# Nanobody variants against a bacterial DUF2750 domain-containing protein

Target sequence: MSKTVKTFAEAAGMTPEARYDYLVEQIKQHKVLWTLQDQDGCVMLTTEDEDCIPMWPTEEAAESWAVDDWSECQTLAIPYDEWHERWVPGMEDDDLFVAVFPVQDDLGVVIPPYELDQRLLTKQSH

Starting nanobody sequence (both chains numbered sequentially): DVQLVESGGGLVQAGGSLRLSCAASGFTFDIFYMYWGRQAPGKGREWVSGISWGSGAIAYAKSVKGRFTISRDNAKNTLYLQMNNLKPEDTALYYCARGYPFRRGPDYWGQGTQVTVSS

This is the structural model for those sequences.
């Protein structure tokens, strides 16, 4: 039996690291990542030193985050093959990072796209 | 030279359908994210739909979701927009554009094709 899908509200109570583990698990299972975009492209979040694109494990999670200033954004499904072949190298060229499963005021783990991709390529050999 | 040439516009009654095409030349089409936008009289340019390199990532503005379908044929360097159940508020000049989803906006627009929907 597959693990239970988590709502945005349930994820808000998880640590950033647990949300990262959950994201990896969901992408490996469903072969899709979710983000948000508008007329200017993907939503970008700025930390002190980095611009990040947020990634969610489900459309519902992305939709639930898209409130207030982001309420006009639309969900965007990213098939894993396009993530690997196009998003990773493109984001690296632009020095963009991934904000892993942000909730409310918590950006989650912020990592380079190649780091996420390495986890997605790794078999469960722990 | 980069060119994006839209066609397929015209006058149609509400509830009708049109299919727009955008012929691309002068660049490597299949490495660009492609977009449709529109501009109604007296309004700014509105994003309508976008489609990724391999057609795996597709997004629509709320106002057209369920009625419009974006597609691309990379072998023919052509972008399409199938517009069904057209409404008078869809009346606009429709543009195709190229860009990347993780860059600020499209970097090249075509001249546009006029779509007019009568009530």
């Amino acid at each position: 039996m597959s693990k239970t899908v988590k709502t945005f509200a349930e994820a808000a109570g998880m640590t950033p690291e647990a949300r990262y583990d959950y994201l990896v698990e969901q992408i490996k299972q469903h072969k899709v990542l979710w983000t948000l975009q508008d007329q200017d492209g993907c939503v970008m979040l700025t930390t002190e030193d980095e611009d990040c694109i947020p990634m969610w494990p489900t459309e519902e999670a992305a939709e639930s985050w898209a409130v207030d200033d982001w309420s006009e954004c639309q969900t965007l499904a990213i098939p894993y093959d396009e993530w690997h072949e196009r998003w990773v190298p493109g984001m690296e060229d632009d020095d963009l990072f991934v904000a892993v499963f942000p909730v409310q005021d918590d950006l989650g783990v912020v990592i380079p796209p190649y780091e996420l991709d390495q986890r997605l390529l790794t078999k469960q050999s722990h | 030279d980069v060119q994006l040439v839209e066609s397929g516009g015209g006058l149609v009654q509400a509830g009708g359908s049109l299919r727009l095409s955008c012929a691309a030349s002068g660049f490597t089409f299949d490495i660009f994210y492609m977009y449709w936008g529109r501009q109604a009289p007296g309004k700014g340019r509105e994003w309508v739909s976008g489609i990724s390199w391999g057609s795996g990532a597709i997004a629509y503005a709320k106002s057209v979701k369920g009625r419009f379908t974006i597609s691309r044929d990379n072998a023919k360097n052509t972008l399409y927009l199938q517009m069904n159940n057209l409404k008078p508020e869809d009346t606009a000049l429709y543009y195709c554009a190229r860009g990347y989803p993780f860059r600020r906006g499209p970097d090249y627009w075509g001249q546009g094709t006029q779509v007019t929907v009568s009530s």

All structures and binding effects were computed rather than measured, and may be mistaken.

## CDR2 near target Leu76 and Glu82

Step 1 introduced A57E in CDR2, where the binder's alanine rested against target Leu76. The predicted effect on binding was detrimental, and the starting design remained the current lead. The variant could not be placed reliably on the target. A long acidic side chain may have been unsuited to a hydrophobic spot near target Glu82.

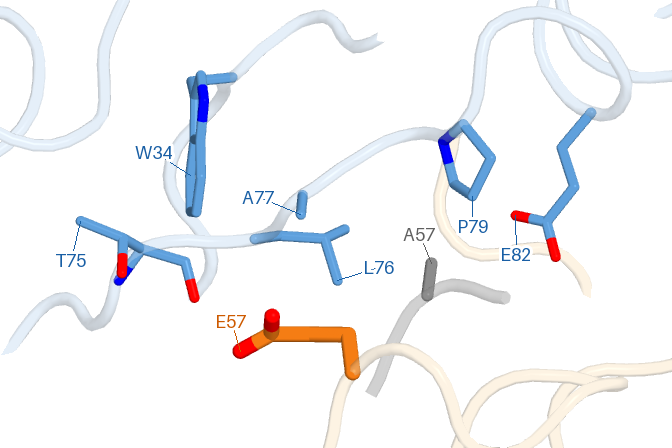
A57E with target Leu76, Pro79 and Glu82, showing the old side chain in gray, the new one in orange and target residues in blue. Here and below, any dashes link polar atoms that lie close in one sampled model; some don't hold up in repeat predictions, and the text doesn't count them.

Step 2, S52R, replaced a CDR2 serine that hydrogen-bonded to target Glu82. Relative to the current lead, the variant was predicted to reduce binding, and it was dropped. No dependable binding geometry emerged. Although arginine complements glutamate in charge, it was probably too large for this position.

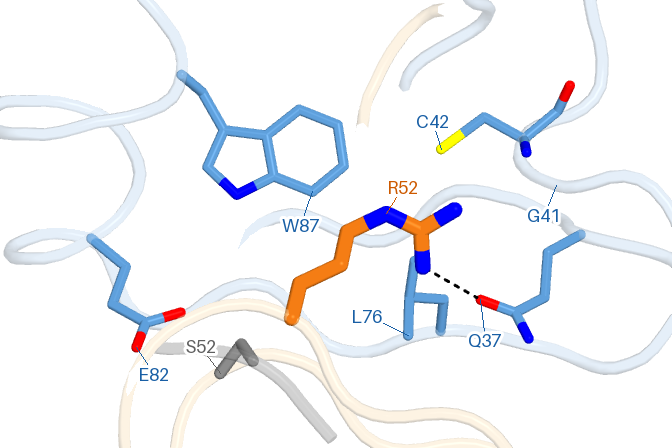
S52R with target Gln37, Leu76, Glu82 and Trp87.

Step 3 made S55T at a CDR2 serine that only grazed target Glu82. Under this variant, interaction with the target was expected to be disfavored, so serine was kept. The modelled complex was too uncertain to explain why, although a β-branched residue may have strained the loop.

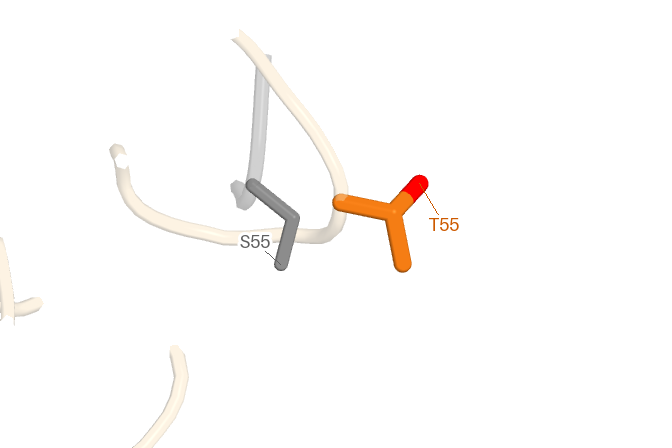
S55T, with no target residue near enough to be drawn.

## CDR3 and its surroundings

Step 4 combined P101L and G105N in CDR3. Binder Pro101 lay against target Trp87 and shared a main-chain hydrogen bond with target Cys42, while binder Gly105 made a similar bond with target Asp40. Our model suggested that the pair hindered recognition of the target, and neither mutation was retained. No reliable arrangement of the complex was obtained. Proline and glycine may have set the backbone shape needed for those bonds, but the two effects could not be separated.

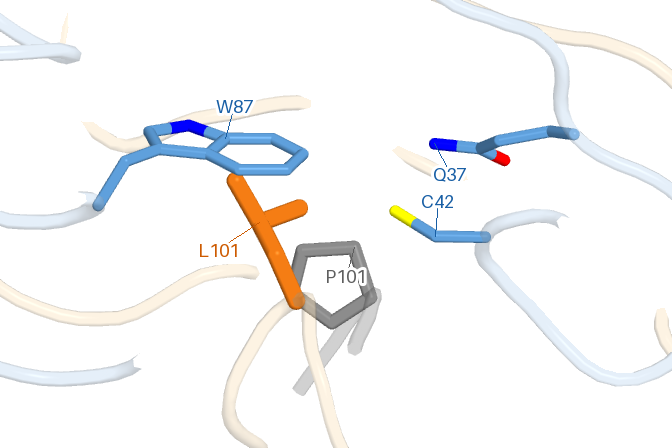
P101L with target Gln37, Cys42 and Trp87.

Step 5 introduced F102W in CDR3, where phenylalanine contacted target Trp87, Gly90 and Leu96. The computed effect on binding was favorable, and the variant became the current lead. Binder Trp102 kept those partners and also reached target Arg86 and Met91. The larger indole ring probably covered this mostly hydrophobic patch more fully. That apparently outweighed the loss of backbone hydrogen bonds from binder Asp30 and Gly54 to target Arg86 and Glu82, respectively, and of the contact between binder Ala57 and target Leu76.

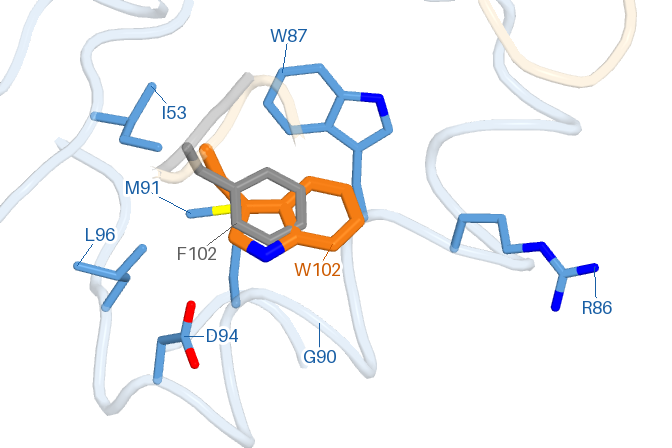
F102W with target Arg86, Trp87, Gly90, Met91 and Leu96.

Step 6 paired R104F with G105I. Binder Arg104 formed salt bridges with target Asp38 and Asp40 and hydrogen bonds to the backbone of target Gly41 and Cys42, while binder Gly105 bonded to the Asp40 main chain. The variant reduced predicted binding relative to the current lead and was set aside. Binder Phe104 lay along target Gln39, Asp40 and Gly41 and made a main-chain bond with Asp40, but binder Ile105 found no lasting partner. Binder Trp102 also exchanged its contact with target Arg86 for one with Cys42. Hydrophobic residues may have suited this acidic loop poorly, though neither mutation was tested alone.

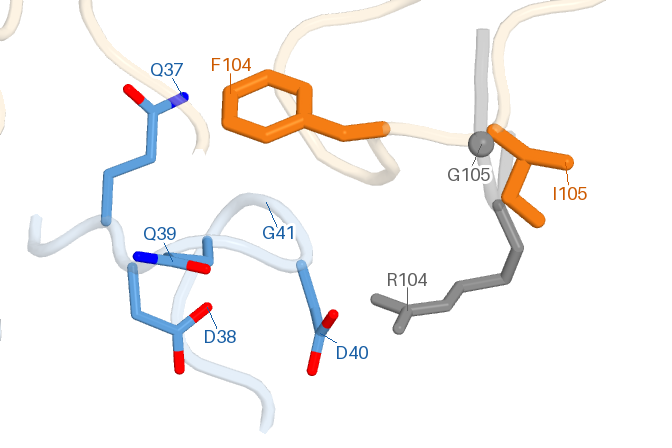
R104F and G105I with target Gln37 to Gly41, the previous binder superposed on the new pose.

Step 7 combined S52P in CDR2 with R104S in CDR3, replacing the serine bonded to target Glu82 and the arginine paired with target Asp38 and Asp40. Under this variant, interaction was predicted to be strongly disfavored, and the current lead was unchanged. The binder adopted no trustworthy orientation. Proline lacks a hydroxyl and serine cannot form salt bridges, so either mutation could have contributed.

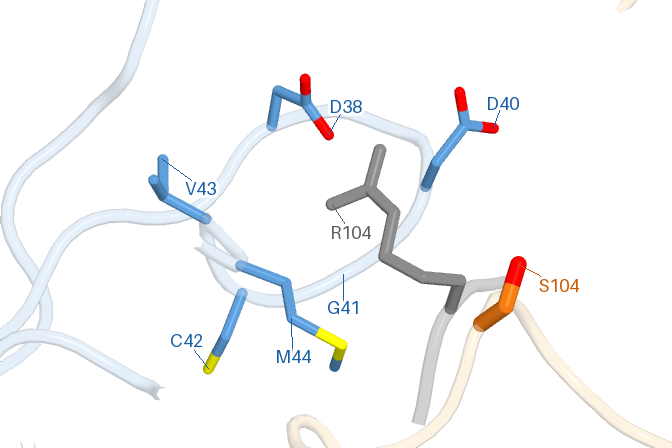
R104S with target Asp38, Asp40, Gly41 and Cys42.

## The edges of the interface

Step 8 made F32P in CDR1, at a residue with no persistent target contact. Our model suggested that the mutation hindered recognition, and it was not carried forward. Proline likewise made no stable contact. Binder Tyr33 gained hydrogen bonds to target Glu82 and Trp87, while binder Trp53 lost its packing against Trp87. Binder Phe32 may therefore have acted indirectly, by supporting the shape of the loops.

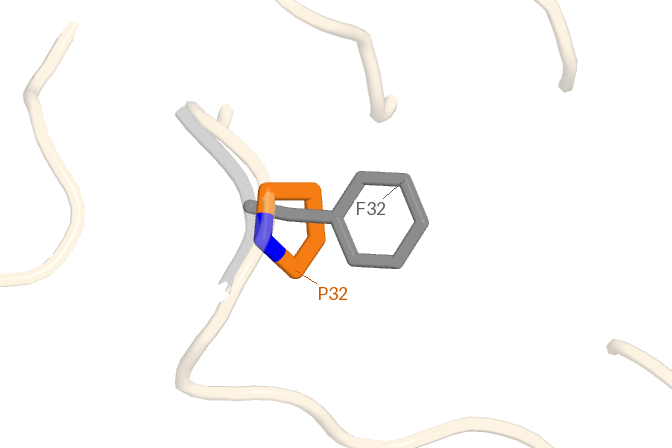
F32P, with no target residue within drawing range.

Step 9 combined G54K in CDR2 with Y100I in CDR3. The glycine only brushed target Glu82, and the tyrosine had no consistent partner on the target. The predicted effect on binding was favorable, and both mutations joined F102W in the current lead. Binder Lys54 formed salt bridges with target Asp81 and Glu85 and lay against Glu82, while binder Ala57 gained contact with target Pro79. Binder Ile100 remained unengaged. Charge complementarity at position 54 was the more visible explanation, but a contribution from Y100I could not be excluded.

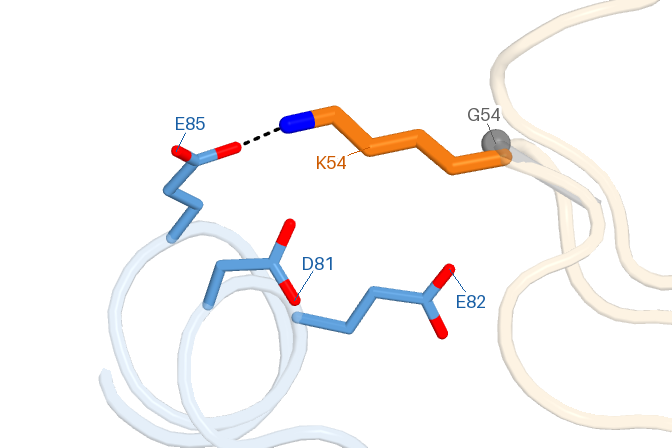
G54K with target Asp81, Glu82 and Glu85.

Step 10, K54Y, replaced the lysine that bridged to target Asp81 and Glu85. Relative to the current lead, the variant reduced modelled binding, so lysine stayed. Tyrosine contacted target Pro79 and Glu82 and hydrogen-bonded to the backbone of target Ala77. The salt bridges disappeared, as did the bond from binder Ser52 to target Glu82 and the packing of binder Trp53 against target Trp87. This acidic surface appeared to prefer a flexible cation to an aromatic ring.

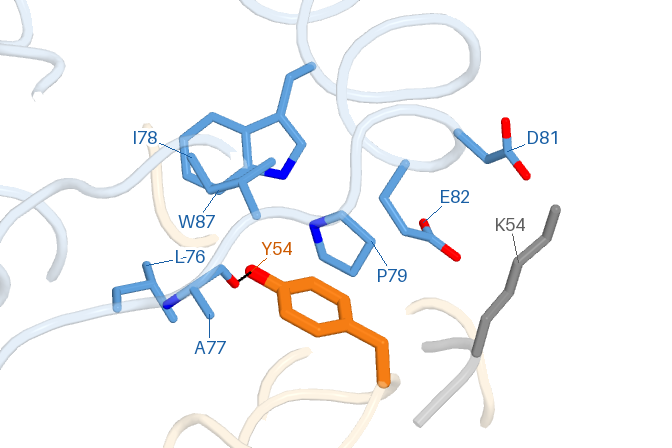
K54Y with target Ala77, Pro79, Asp81 and Glu82.

Step 11 introduced R104K in CDR3, where the arginine of the current lead now made only marginal contact with target Asp40. Under this variant, interaction was expected to be essentially unaffected, and arginine was retained. Lysine met Asp40 just as lightly, suggesting that either cation could serve beside the acidic loop.

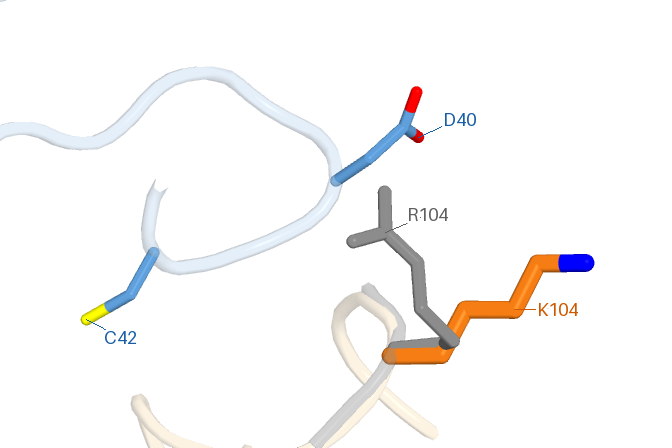
R104K with target Asp40 and Cys42.

## CDR1 and target Arg86

Step 12 made I31D in CDR1, where isoleucine only skimmed target Arg86. Our model suggested that the mutation greatly enhanced recognition, and the variant became the current lead. Binder Asp31 formed a salt bridge with Arg86, and the backbone of binder Asp30 regained its hydrogen bond to the same residue, although binder Tyr33 lost contact with target Leu76. A short polar side chain probably gave the guanidinium group a partner that isoleucine could not provide.

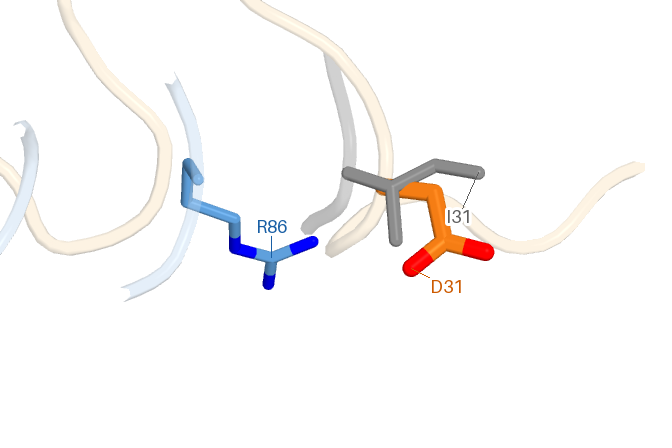
I31D with target Arg86.

Step 13, D31N, removed the charge from the aspartate paired with target Arg86. The computed effect on binding was neutral, and aspartate was kept. Asparagine hydrogen-bonded to Arg86, while binder Arg104 gained interactions with target Asp38 and Asp40. A polar contact at position 31 thus seemed sufficient without a formal charge, although the CDR3 gains may have offset a loss.

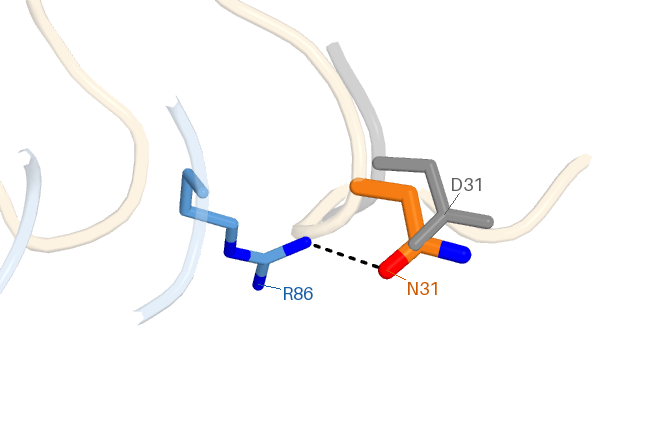
D31N with target Arg86.

## CDR2 and the target's helical surface

Step 14 introduced W53M in CDR2, where tryptophan lay across target Glu82, Arg86 and Trp87. The variant sharply reduced predicted binding relative to the current lead and was discarded. Methionine kept only the Arg86 contact, and hydrogen bonds from binder Asp30 to target Arg86 and from binder Trp102 to target Asp94 were lost. A slender, flexible chain probably could not replace the broad ring spanning these residues.

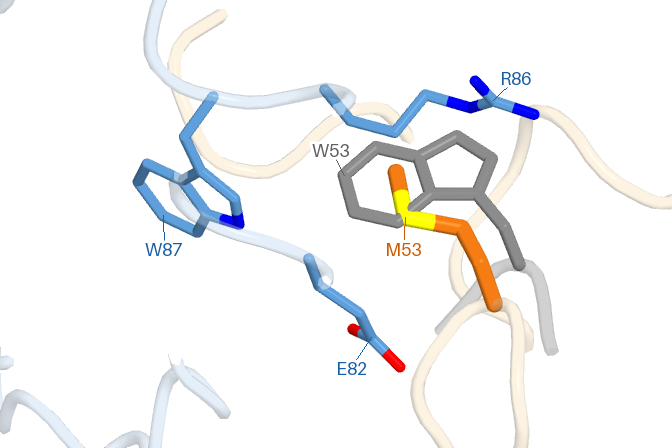
W53M with target Glu82, Arg86 and Trp87.

Step 15, S52T, added a methyl group to the CDR2 serine bonded to target Glu82. Under this variant, interaction was predicted to be strongly disfavored, and serine remained. Threonine preserved the hydrogen bond and contacts were gained elsewhere, so the contacts did not explain the result. The position may have had little room for a branched side chain.

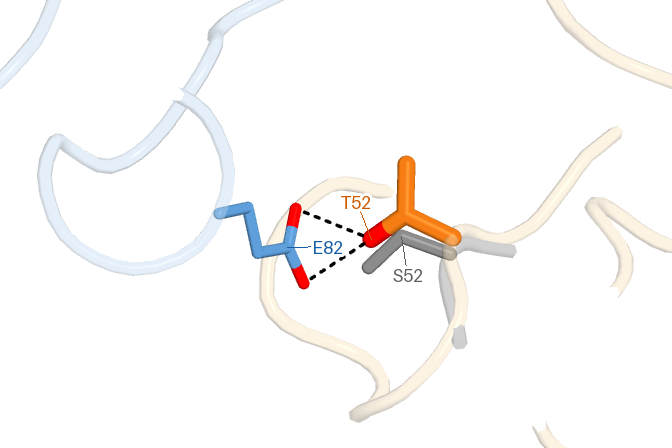
S52T with target Glu82.

Step 16 made S52D at the same serine, the hydrogen-bond partner of target Glu82. Our model suggested that the mutation severely hindered recognition, and the current lead stood. Aspartate placed its negative charge close to Glu82, probably turning an attractive contact into a repulsive one.

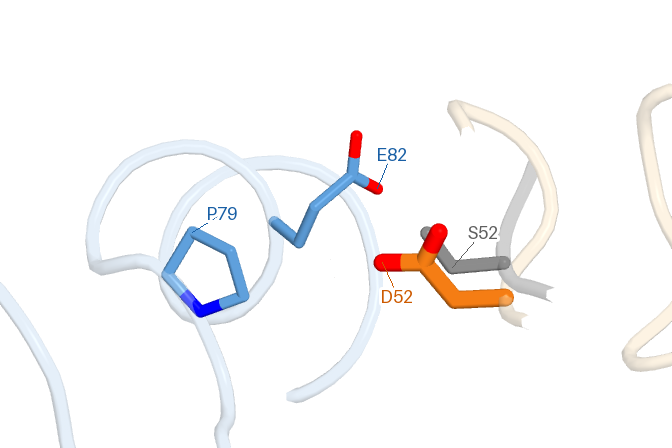
S52D with target Pro79 and Glu82.

Step 17 introduced S55D at the CDR2 serine that lightly touched target Glu82. The predicted effect on binding was highly detrimental, and the mutation was not kept. Aspartate made no sustained target contact, while binder Trp53 and Ala57 lost their packing against target Glu82 and Pro79, respectively. Because neutral threonine had also fared worse here, disturbance of the loop was a plausible shared cause, perhaps compounded by negative charge near an acidic surface.

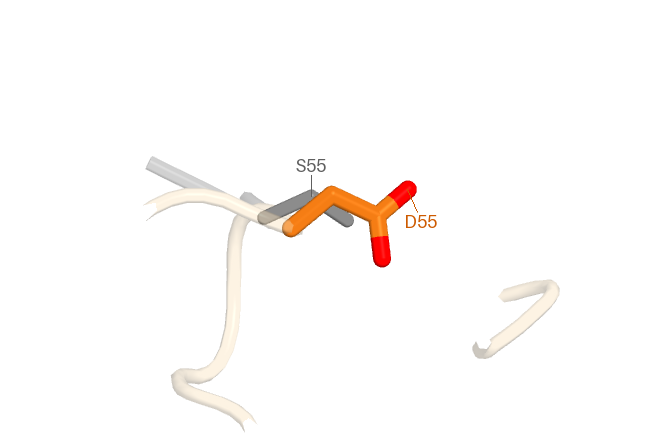
S55D, with no target residue close enough to be shown.

## The interface as a whole

The best design of the series was that of step 12. It carried I31D, G54K, Y100I and F102W, had a confidently modelled interface, and was predicted to bind far better than the starting nanobody.

Final sequence: DVQLVESGGGLVQAGGSLRLSCAASGFTFDDFYMYWGRQAPGKGREWVSGISWKSGAIAYAKSVKGRFTISRDNAKNTLYLQMNNLKPEDTALYYCARGIPWRRGPDYWGQGTQVTVSS

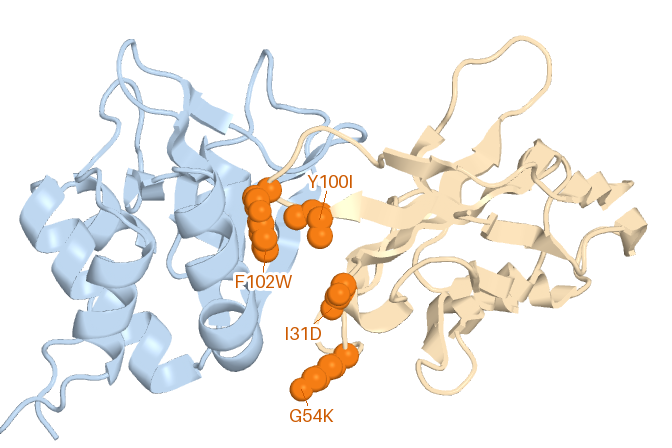
The whole final complex, with the target in pale blue, the binder in pale orange and the side chains that differ from the start as orange spheres.

The predictions favored large aromatic side chains against the target's helical surface: binder Trp53 across target Glu82, Arg86 and Trp87, and binder Trp102 over target Trp87, Gly90, Met91 and Leu96. Around them, they favored residues that complemented the local charge. These were aspartate or asparagine at binder position 31 for target Arg86, lysine at position 54 for the acidic patch around target Glu85, and arginine or lysine at position 104 near target Asp40. Serine at binder position 52, bonded to target Glu82, was preferred in every comparison.

Binder Pro101 and Gly105 held target Cys42 and Asp40 through main-chain bonds, although each was mutated only alongside another residue. Binder Arg103 paired with target Asp94, the backbone of binder Gly56 bonded to target Glu82, and framework Trp47 rested on target Gln39 and Gln74, but these positions were never varied.

The predictions disfavored acidic residues at binder positions 52, 55 and 57, even modest added bulk at 52 and 55, methionine at 53, tyrosine at 54, proline at 32, and a hydrophobic pair at 104 and 105 beside the target's acidic loop.